Side-chain edits in a minibinder designed against an Asp/Glu/hydantoin racemase

The chosen site on this alphaproteobacterial Asp/Glu/hydantoin racemase posed a problem of mixed chemistry. Its helices and loops placed nonpolar side chains among glutamates, lysines and hydroxyl groups, so a binder had to cover hydrophobic surface while leaving polar groups with partners or access to water. All structures and binding outcomes described here were computed, and none was measured experimentally.

Target sequence: MKIEICILNPYPSKKSNDKLKKTALEVVGQNSRIFINENLVEDYFNYHHETTSISDLIKSVENNTNSDAFIVASYEDIGVETIRKMTSKPILGIGEASFYTANIIANKFSIITNISQTHEAIKNNLIKYDMDHKCVSLKSIEVPILDMETMSKGNIKKLEHEVQRTISEERPEAIIITSAGISDLTKTLSDKYGLAFIEGITAATTLIENLIKLNLKIKKFEIKPSRNLGIPI

Starting binder sequence: SRAAELVAIAQEVFADALREARELKRRSLRWLRENGAKNVPADPPDTDEFTPEEQRYLLENMKIFVRFQRKEGNPDAEEALRILS

Predicted structure:
Amino acid sequence: MKIEICILNPYPSKKSNDKLKKTALEVVGQNSRIFINENLVEDYFNYHHETTSISDLIKSVENNTNSDAFIVASYEDIGVETIRKMTSKPILGIGEASFYTANIIANKFSIITNISQTHEAIKNNLIKYDMDHKCVSLKSIEVPILDMETMSKGNIKKLEHEVQRTISEERPEAIIITSAGISDLTKTLSDKYGLAFIEGITAATTLIENLIKLNLKIKKFEIKPSRNLGIPI
Amino acid sequence: SRAAELVAIAQEVFADALREARELKRRSLRWLRENGAKNVPADPPDTDEFTPEEQRYLLENMKIFVRFQRKEGNPDAEEALRILS
């Protein structure tokens, strides 16, 4: 069976896209192909970006009708709810995939992020997913995503120091690390500390392959369709 | 009619998406203010009414949604596109 998975990156760069694709390819089944959206806006410091990103993600879904499933590469799960209404194909955000994976294997978990800008959205999503009571800490090492992609020894040291502090202070049963392209590091950390370390791309990729294999009938039209036809066209 | 129902579904989907985008923008702007950024733009409106720019984006995305439904084999999509035109 040939499986075609499209990764939707709301904050694309060539380096981040290459790293996301490489990470997903490390865990996909032999019969799976990974595509990533290449035609998104690169101006990501402007606050208009969030609105544009959702529209660009929707266009990417329209342009990838041959894909069997979609993954949104945002721990904020940007656009996931909208796209889920748009198609009957499986879709996961890497945020929710990480949280559900942690929820399956742990009674309490911690999240370590690159930058605190994402934290309010992550907290709101944890509440929305009814998992906020299991998240015992949400902390940032405050490094730009691109610095994490270089895998510098300094950035890795900073991450491991925060891991050690989190284990000591919170004693979680699992830790979610939001950096992409660190699957080798998460295995090393798991071996060293004896607990699960979860990375969102690998979690979403493996889960979405299983959702495709289940071949479930997904009903997408749950909104009352006649309620608000009053928008002038 | 089924085409009008598809248009209404598209409208609800993207009205919700616009509200999500406004909330994401408010969070981003709050974070910037709390972290010392200067000249941070005003928050998006806290009303049910959409700006003319938002109305344009709503219509554009509704068309994208209906075109996607056409590609998925929805028989009502062609008439829904006519309604949106």
């Amino acid at each position: 069976m040939k499986i075609e998975i499209c990764i939707l990156n709301p904050y694309p760069s060539k380096k981040s896209n290459d790293k996301l694709k490489k990470t997903a390819l490390e865990v996909v089944g032999q019969n799976s192909r990974i595509f990533i959206n290449e035609n998104l806006v690169e101006d990501y410091f402007n606050y208009h970006h969030e609105t544009t990103s959702i529209s660009d993600l929707i266009k990417s879904v329209e342009n990838n009708t041959n894909s069997d499933a979609f993954i949104v590469a945002s721990y904020e799960d940007i656009g996931v709810e909208t796209i889920r209404k748009m198609t009957s194909k499986p879709i996961l955000g890497i945020g929710e995939a990480s949280f559900y994976t942690a929820n399956i294997i742990a009674n309490k978990f911690s999240i370590i992020t690159n930058i605190s800008q994402t934290h309010e959205a992550i907290k709101n999503n944890l509440i929305k997913y009814d998992m906020d009571h299991k998240c015992v800490s949400l902390k940032s090492i405050e490094v730009p995503i691109l610095d994490m992609e270089t895998m510098s020894k300094g950035n890795i040291k900073k991450l491991e120091h925060e891991v050690q502090r989190t284990i000591s202070e919170e004693r979680p049963e699992a830790i979610i690390i939001t950096s992409a392209g660190i699957s080798d590091l998460t295995k090393t950390l798991s071996d060293k500390y004896g607990l699960a370390f979860i990375e969102g791309i690998t979690a979403a990729t493996t889960l979405i392959e299983n959702l495709i294999k289940l071949n479930l009938k997904i009903k997408k039209f749950e909104i009352k369709p006649s309620r608000n036809l009053g928008i002038p066209i | 009619s089924r085409a009008a129902e598809l248009v209404a579904i598209a409208q609800e989907v993207f009205a919700d998406a616009l509200r999500e985008a406004r909330e994401l923008k408010r969070r981003s702007l709050r974070w910037l203010r709390e972290n010392g950024a200067k000249n941070v733009p005003a928050d998006p409106p806290d009303t049910d009414e959409f700006t003319p720019e938002e109305q344009r984006y709503l219509l554009e995305n509704m068309k994208i949604f209906v075109r996607f439904q056409r590609k998925e084999g929805n028989p009502d999509a062609e008439e829904a596109l006519r309604i949106l035109s």

The 85-residue binder met the target mainly through its first two helices. Each variant was made from, and compared with, the best design up to that point, called the reference.

(1) The A17L/F65R variant's predicted engagement with the target faded sharply. In the reference, binder Ala17 in helix 1 lay against target Thr82, and binder Phe65 in helix 2 covered target Met86 and Phe221. The variant could not be placed reliably on the target, so its contacts were unknown. Leucine may have crowded a close approach, or arginine may have brought charge into a nonpolar patch, but these effects could not be separated. Neither edit was kept.

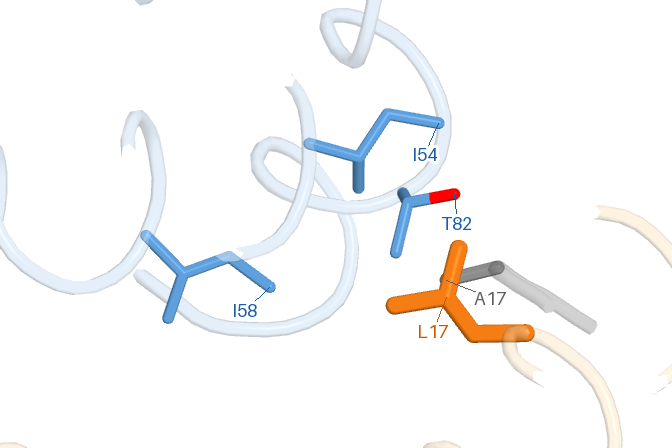
A17L with target Ile54, Ile58 and Thr82; close-ups show the old side chain in gray, the new one in orange and target residues in blue. Here and below, any dashes link polar atoms that lie close in one sampled model; a bond that most other predictions lack is treated as absent in the text.

(2) Y57L was annotated as affinity-enhancing in the prediction. Binder Tyr57 in helix 2 had no persistent target contact, and leucine only grazed target Ser55. Elsewhere, binder Glu72 gained a salt bridge to target Lys220, but binder Glu23 approached the like-charged target Glu120 and some packing was lost. These mixed changes did not clearly explain the gain. Y57L was carried forward.

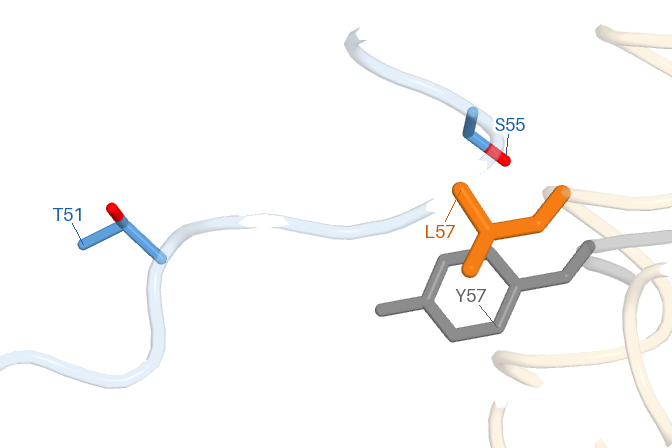
Y57L with target Thr51 and Ser55.

(3) With E20D in the binder, affinity was expected to hold steady. Binder Glu20 in helix 1 had rested on target Ile54, whereas the shorter aspartate made no lasting contact. Binder Leu32 meanwhile regained contact with target Tyr47, so the lost packing was perhaps either minor or offset. Glu20 was retained.

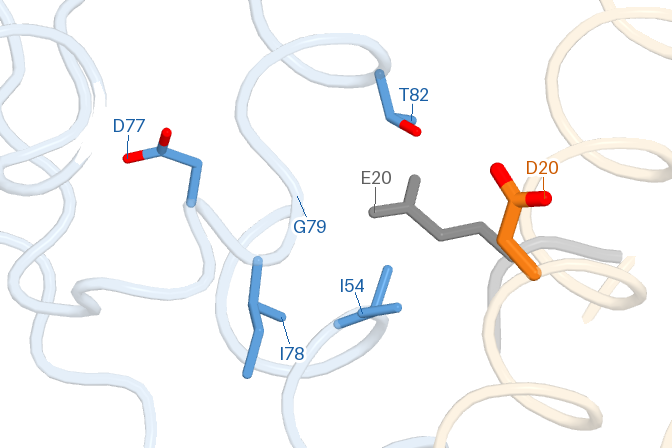
E20D with target Ile54, Asp77, Ile78, Gly79 and Thr82.

(4) Against the reference, I64N lost on predicted binding. Binder Ile64 in helix 2 had nestled against target Ile58, Lys59 and Glu62, and asparagine held none of these contacts. Binder Arg67 also lost its salt bridge to target Glu62, and binder Phe68 parted from target Val61 and Met86. A small polar amide probably suited this partly aliphatic surface poorly, unsettling its neighbours as well. The edit was dropped.

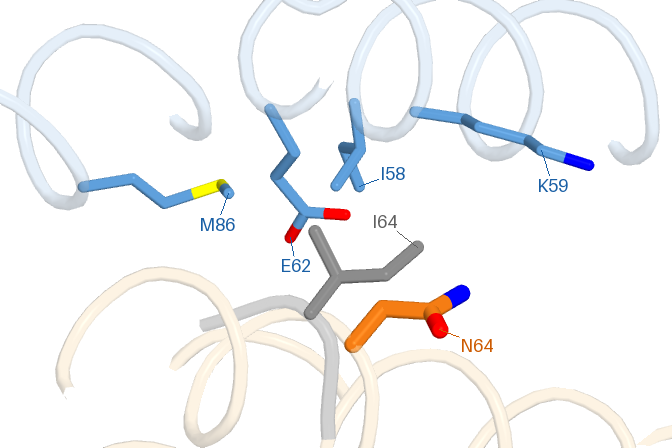
I64N with target Ile58, Lys59, Glu62 and Met86.

(5) Grafting K25R onto the reference left its modelled grip about the same. Binder Lys25 in helix 1 had only brushed target Glu50, whereas arginine formed a hydrogen bond to the backbone of target His48. Binder Ser28 gained another to target Glu50. The new bonds may have done little more than replace bonds to water, and the edit was not kept.

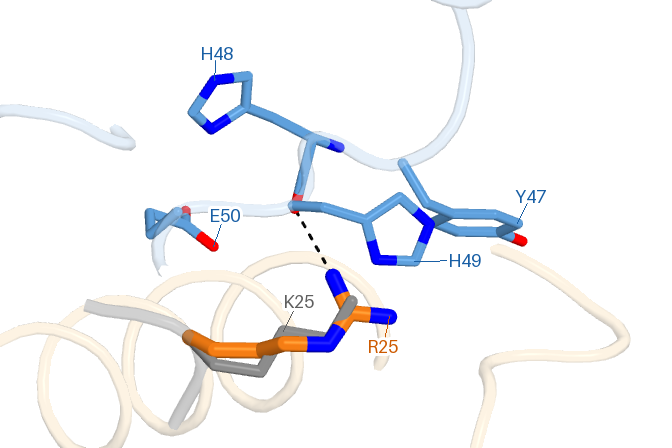
K25R with target Tyr47, His48, His49 and Glu50.

(6) According to the prediction, the S28D variant bound much as the reference did. Binder Ser28 in helix 1 had hydrogen-bonded to target Gln117, while aspartate instead sat near the acidic target residues Glu50 and Glu76. Trading a hydrogen bond for like-charge neighbours would ordinarily carry a cost, so the contacts did not explain this tolerance. Ser28 stayed.

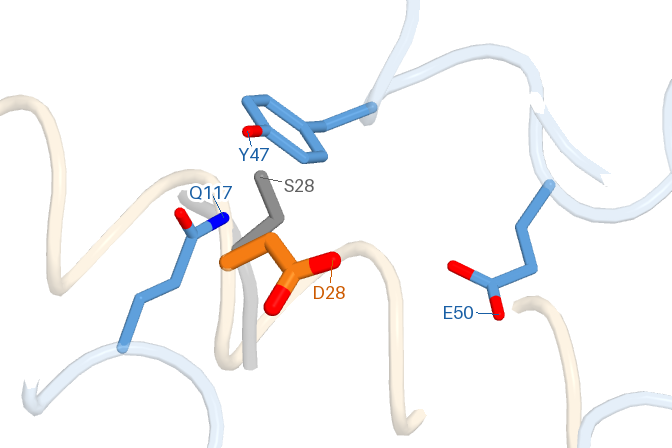
S28D with target Tyr47, Glu50 and Gln117.

(7) The K25E/R27Q variant's predicted engagement with the target intensified greatly. In helix 1, binder Glu25 settled against target His48 and Glu50, where lysine had made only glancing contact with Glu50. Binder Gln27 stayed against target Glu120 but gave up the salt bridge made by arginine. Binder Pro41, Asn61 and Glu72 gained contacts with target Tyr47, Ile58 and Ser88, respectively, while binder Glu20 and Ser28 lost theirs with target Ile54 and Gln117. Such scattered changes suggested that the binder had reseated, although this variant alone could not assign the gain to either edit. Both were carried forward.

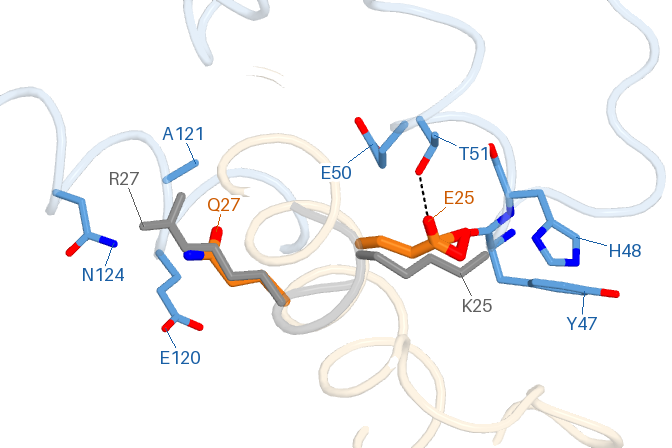
K25E and R27Q with target Tyr47, His48, Glu50, Glu120, Ala121 and Asn124.

(8) The computed annotation for F68L was affinity-enhancing. Binder Phe68 in helix 2 had touched target Val61, Glu62, Met86 and Thr87, and leucine kept only Glu62 and Met86. Binder Glu60 also lost its packing against target Lys59. Added contact therefore could not explain the result; the smaller nonpolar side chain may simply have fitted with less strain. This variant became the reference.

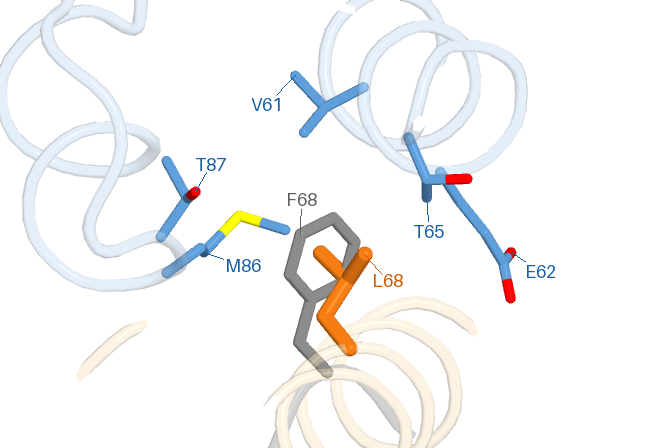
F68L with target Val61, Glu62, Thr65, Met86 and Thr87.

(9) With A21H and Q27H in the binder, affinity was expected to fall. In helix 1, binder Ala21 had fitted against target Glu50 and Thr51, whereas histidine merely skimmed target Thr51, Ser53 and Ile54. Binder His27 packed against and hydrogen-bonded to target Glu120, but lacked glutamine's bond to the backbone of target Ala121. Either a ring too bulky for position 21 or the lost backbone bond could have been responsible. Neither edit was kept.

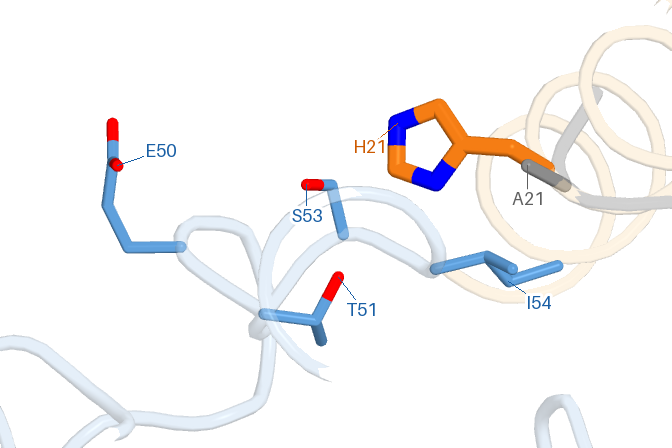
A21H with target Glu50, Thr51, Ser53 and Ile54.

(10) Set against the reference, I64W lost on modelled binding. Tryptophan in binder helix 2 reached the same target residues as isoleucine, namely Ile58, Lys59 and Glu62, and binder Glu20 even gained contacts with target Ile54 and Gly79. The contacts alone did not account for the loss. Taken with I64N, the result suggested that this position needed a suitable size and shape as well as nonpolar character. Ile64 was retained.

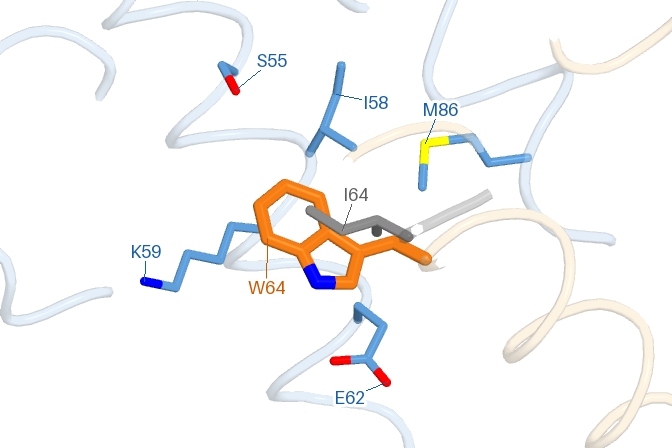
I64W with target Ser55, Ile58, Lys59, Glu62 and Met86.

(11) Grafting F14I onto the reference improved its predicted grip. Binder Phe14 in helix 1 had spanned target Ile58, Thr82 and Met86, while isoleucine touched only Met86. In helix 2, however, binder Asn61 and Leu68 gained packing against target Ser55 and Val61, respectively, and binder Gln69 hydrogen-bonded to the backbone of target Met86. Removing the ring may have let that helix settle more closely. F14I was carried forward.

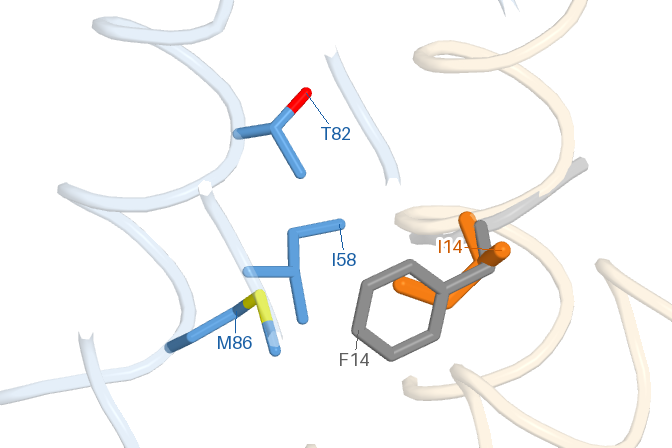
F14I with target Ile58, Thr82 and Met86.

(12) According to the prediction, the Q11R variant bound about as well as the reference. Neither glutamine nor arginine at this position in binder helix 1 kept a steady contact with the target, so the added charge apparently found no partner. The edit was not adopted.

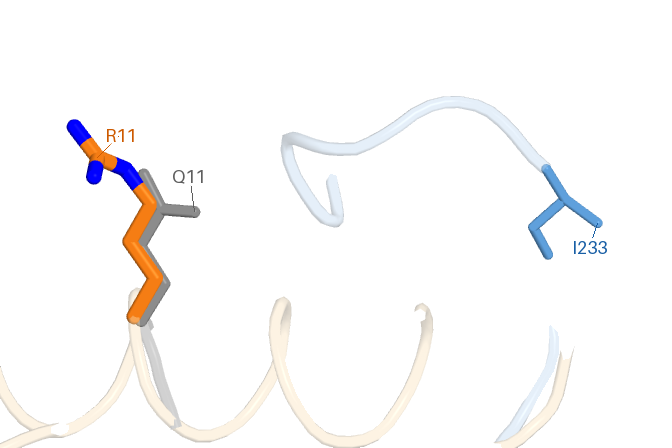
Q11R with target Ile233.

(13) The E5R variant's computed engagement with the target remained steady. Binder Glu5, near the start of helix 1, had lain against target Ile223 and Lys224, and arginine scarcely reached Ile223. Tolerance of both reduced contact and reversed charge suggested that this peripheral position contributed little. Glu5 stayed.

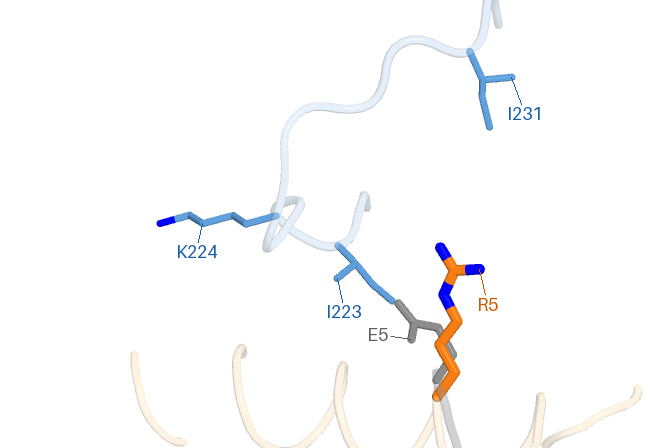
E5R with target Ile223, Lys224 and Ile231.

(14) A4L was annotated as affinity-neutral in the prediction. Binder Ala4 in helix 1 had lightly touched target Ile233, and leucine found no stable contact. Elsewhere, binder Glu60 gained packing against target Lys59, while binder Leu68 drew away from target Val61. The extra nonpolar surface probably went unused by the target, and the edit was not kept.

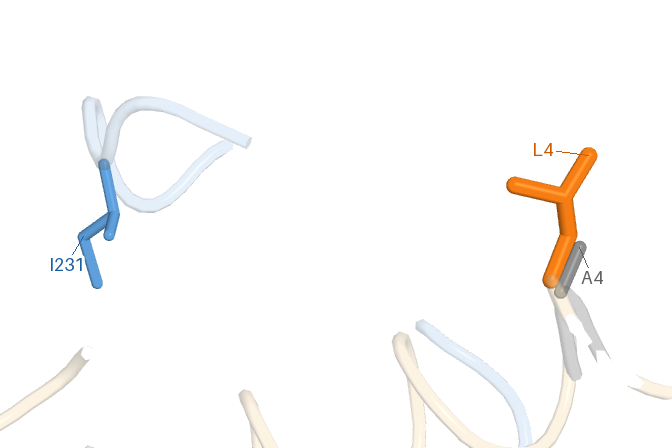
A4L with target Ile231.

(15) With E25K in the binder, affinity was expected to stay about level. Binder Glu25 in helix 1 had hydrogen-bonded to target Tyr47 and leaned on both Tyr47 and Glu50; the restored lysine kept only Glu50. Binder Ser28 and Lys71 gained hydrogen bonds to target Gln117 and Thr65, while binder Ala21 and Leu24 lost contact with target Glu50. This neutral reversal pointed to R27Q as the likelier source of the large gain in variant 7, although F68L and F14I had since changed the background. Glu25 was retained.

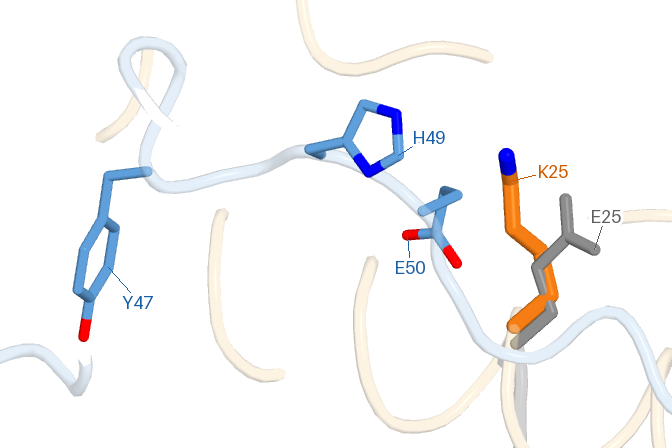
E25K with target Tyr47, His49 and Glu50.

The best design overall was variant 11, which carried F14I, K25E, R27Q, Y57L and F68L. Its predicted binding was far better than that of the starting design, and its interface was modelled with confidence.

Final binder sequence: SRAAELVAIAQEVIADALREARELERQSLRWLRENGAKNVPADPPDTDEFTPEEQRLLLENMKIFVRLQRKEGNPDAEEALRILS

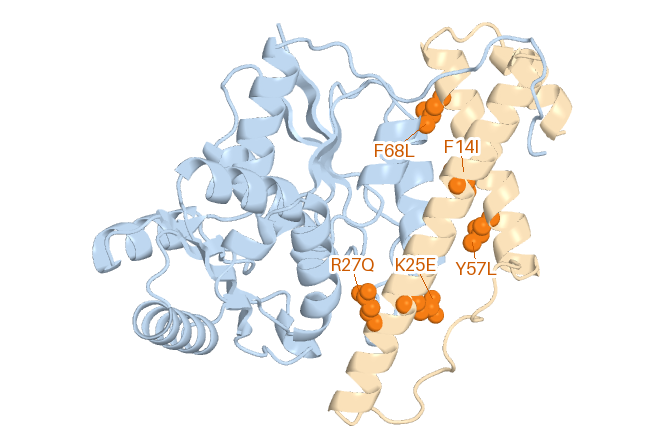
The whole final complex, with the target in pale blue, the binder in pale orange and side chains that differ from the start as orange spheres.

Taken together, the predictions favored medium-sized aliphatic side chains over the target surface around Ile58, Val61 and Met86. Binder Ile14, Ile64 and Leu68 each outranked an aromatic alternative, and Ile64 also outranked polar asparagine. Leucine was likewise preferred to tyrosine at binder position 57, despite little direct contact. The best design kept Phe65 against target Met86 and Phe221, and alanines at positions 17 and 21 facing target Thr82 and Thr51, although these residues were only changed in paired edits.

Among the polar contacts, the predictions appeared to favor neutral glutamine at binder position 27, beside target Glu120 and Ala121. Binder Arg30, Glu60, Arg67 and Glu72 formed salt bridges, and binder Trp31 covered target Ile115 to Gln117, but their importance was not tested. Binder position 25 accepted either charge, and positions 4, 5, 11, 20 and 28 tolerated the edits tried. The predictions argued against aromatic bulk at positions 14, 64 and 68, a small polar residue at 64 and, less certainly, larger residues at 17 and 21 or a charge at 65.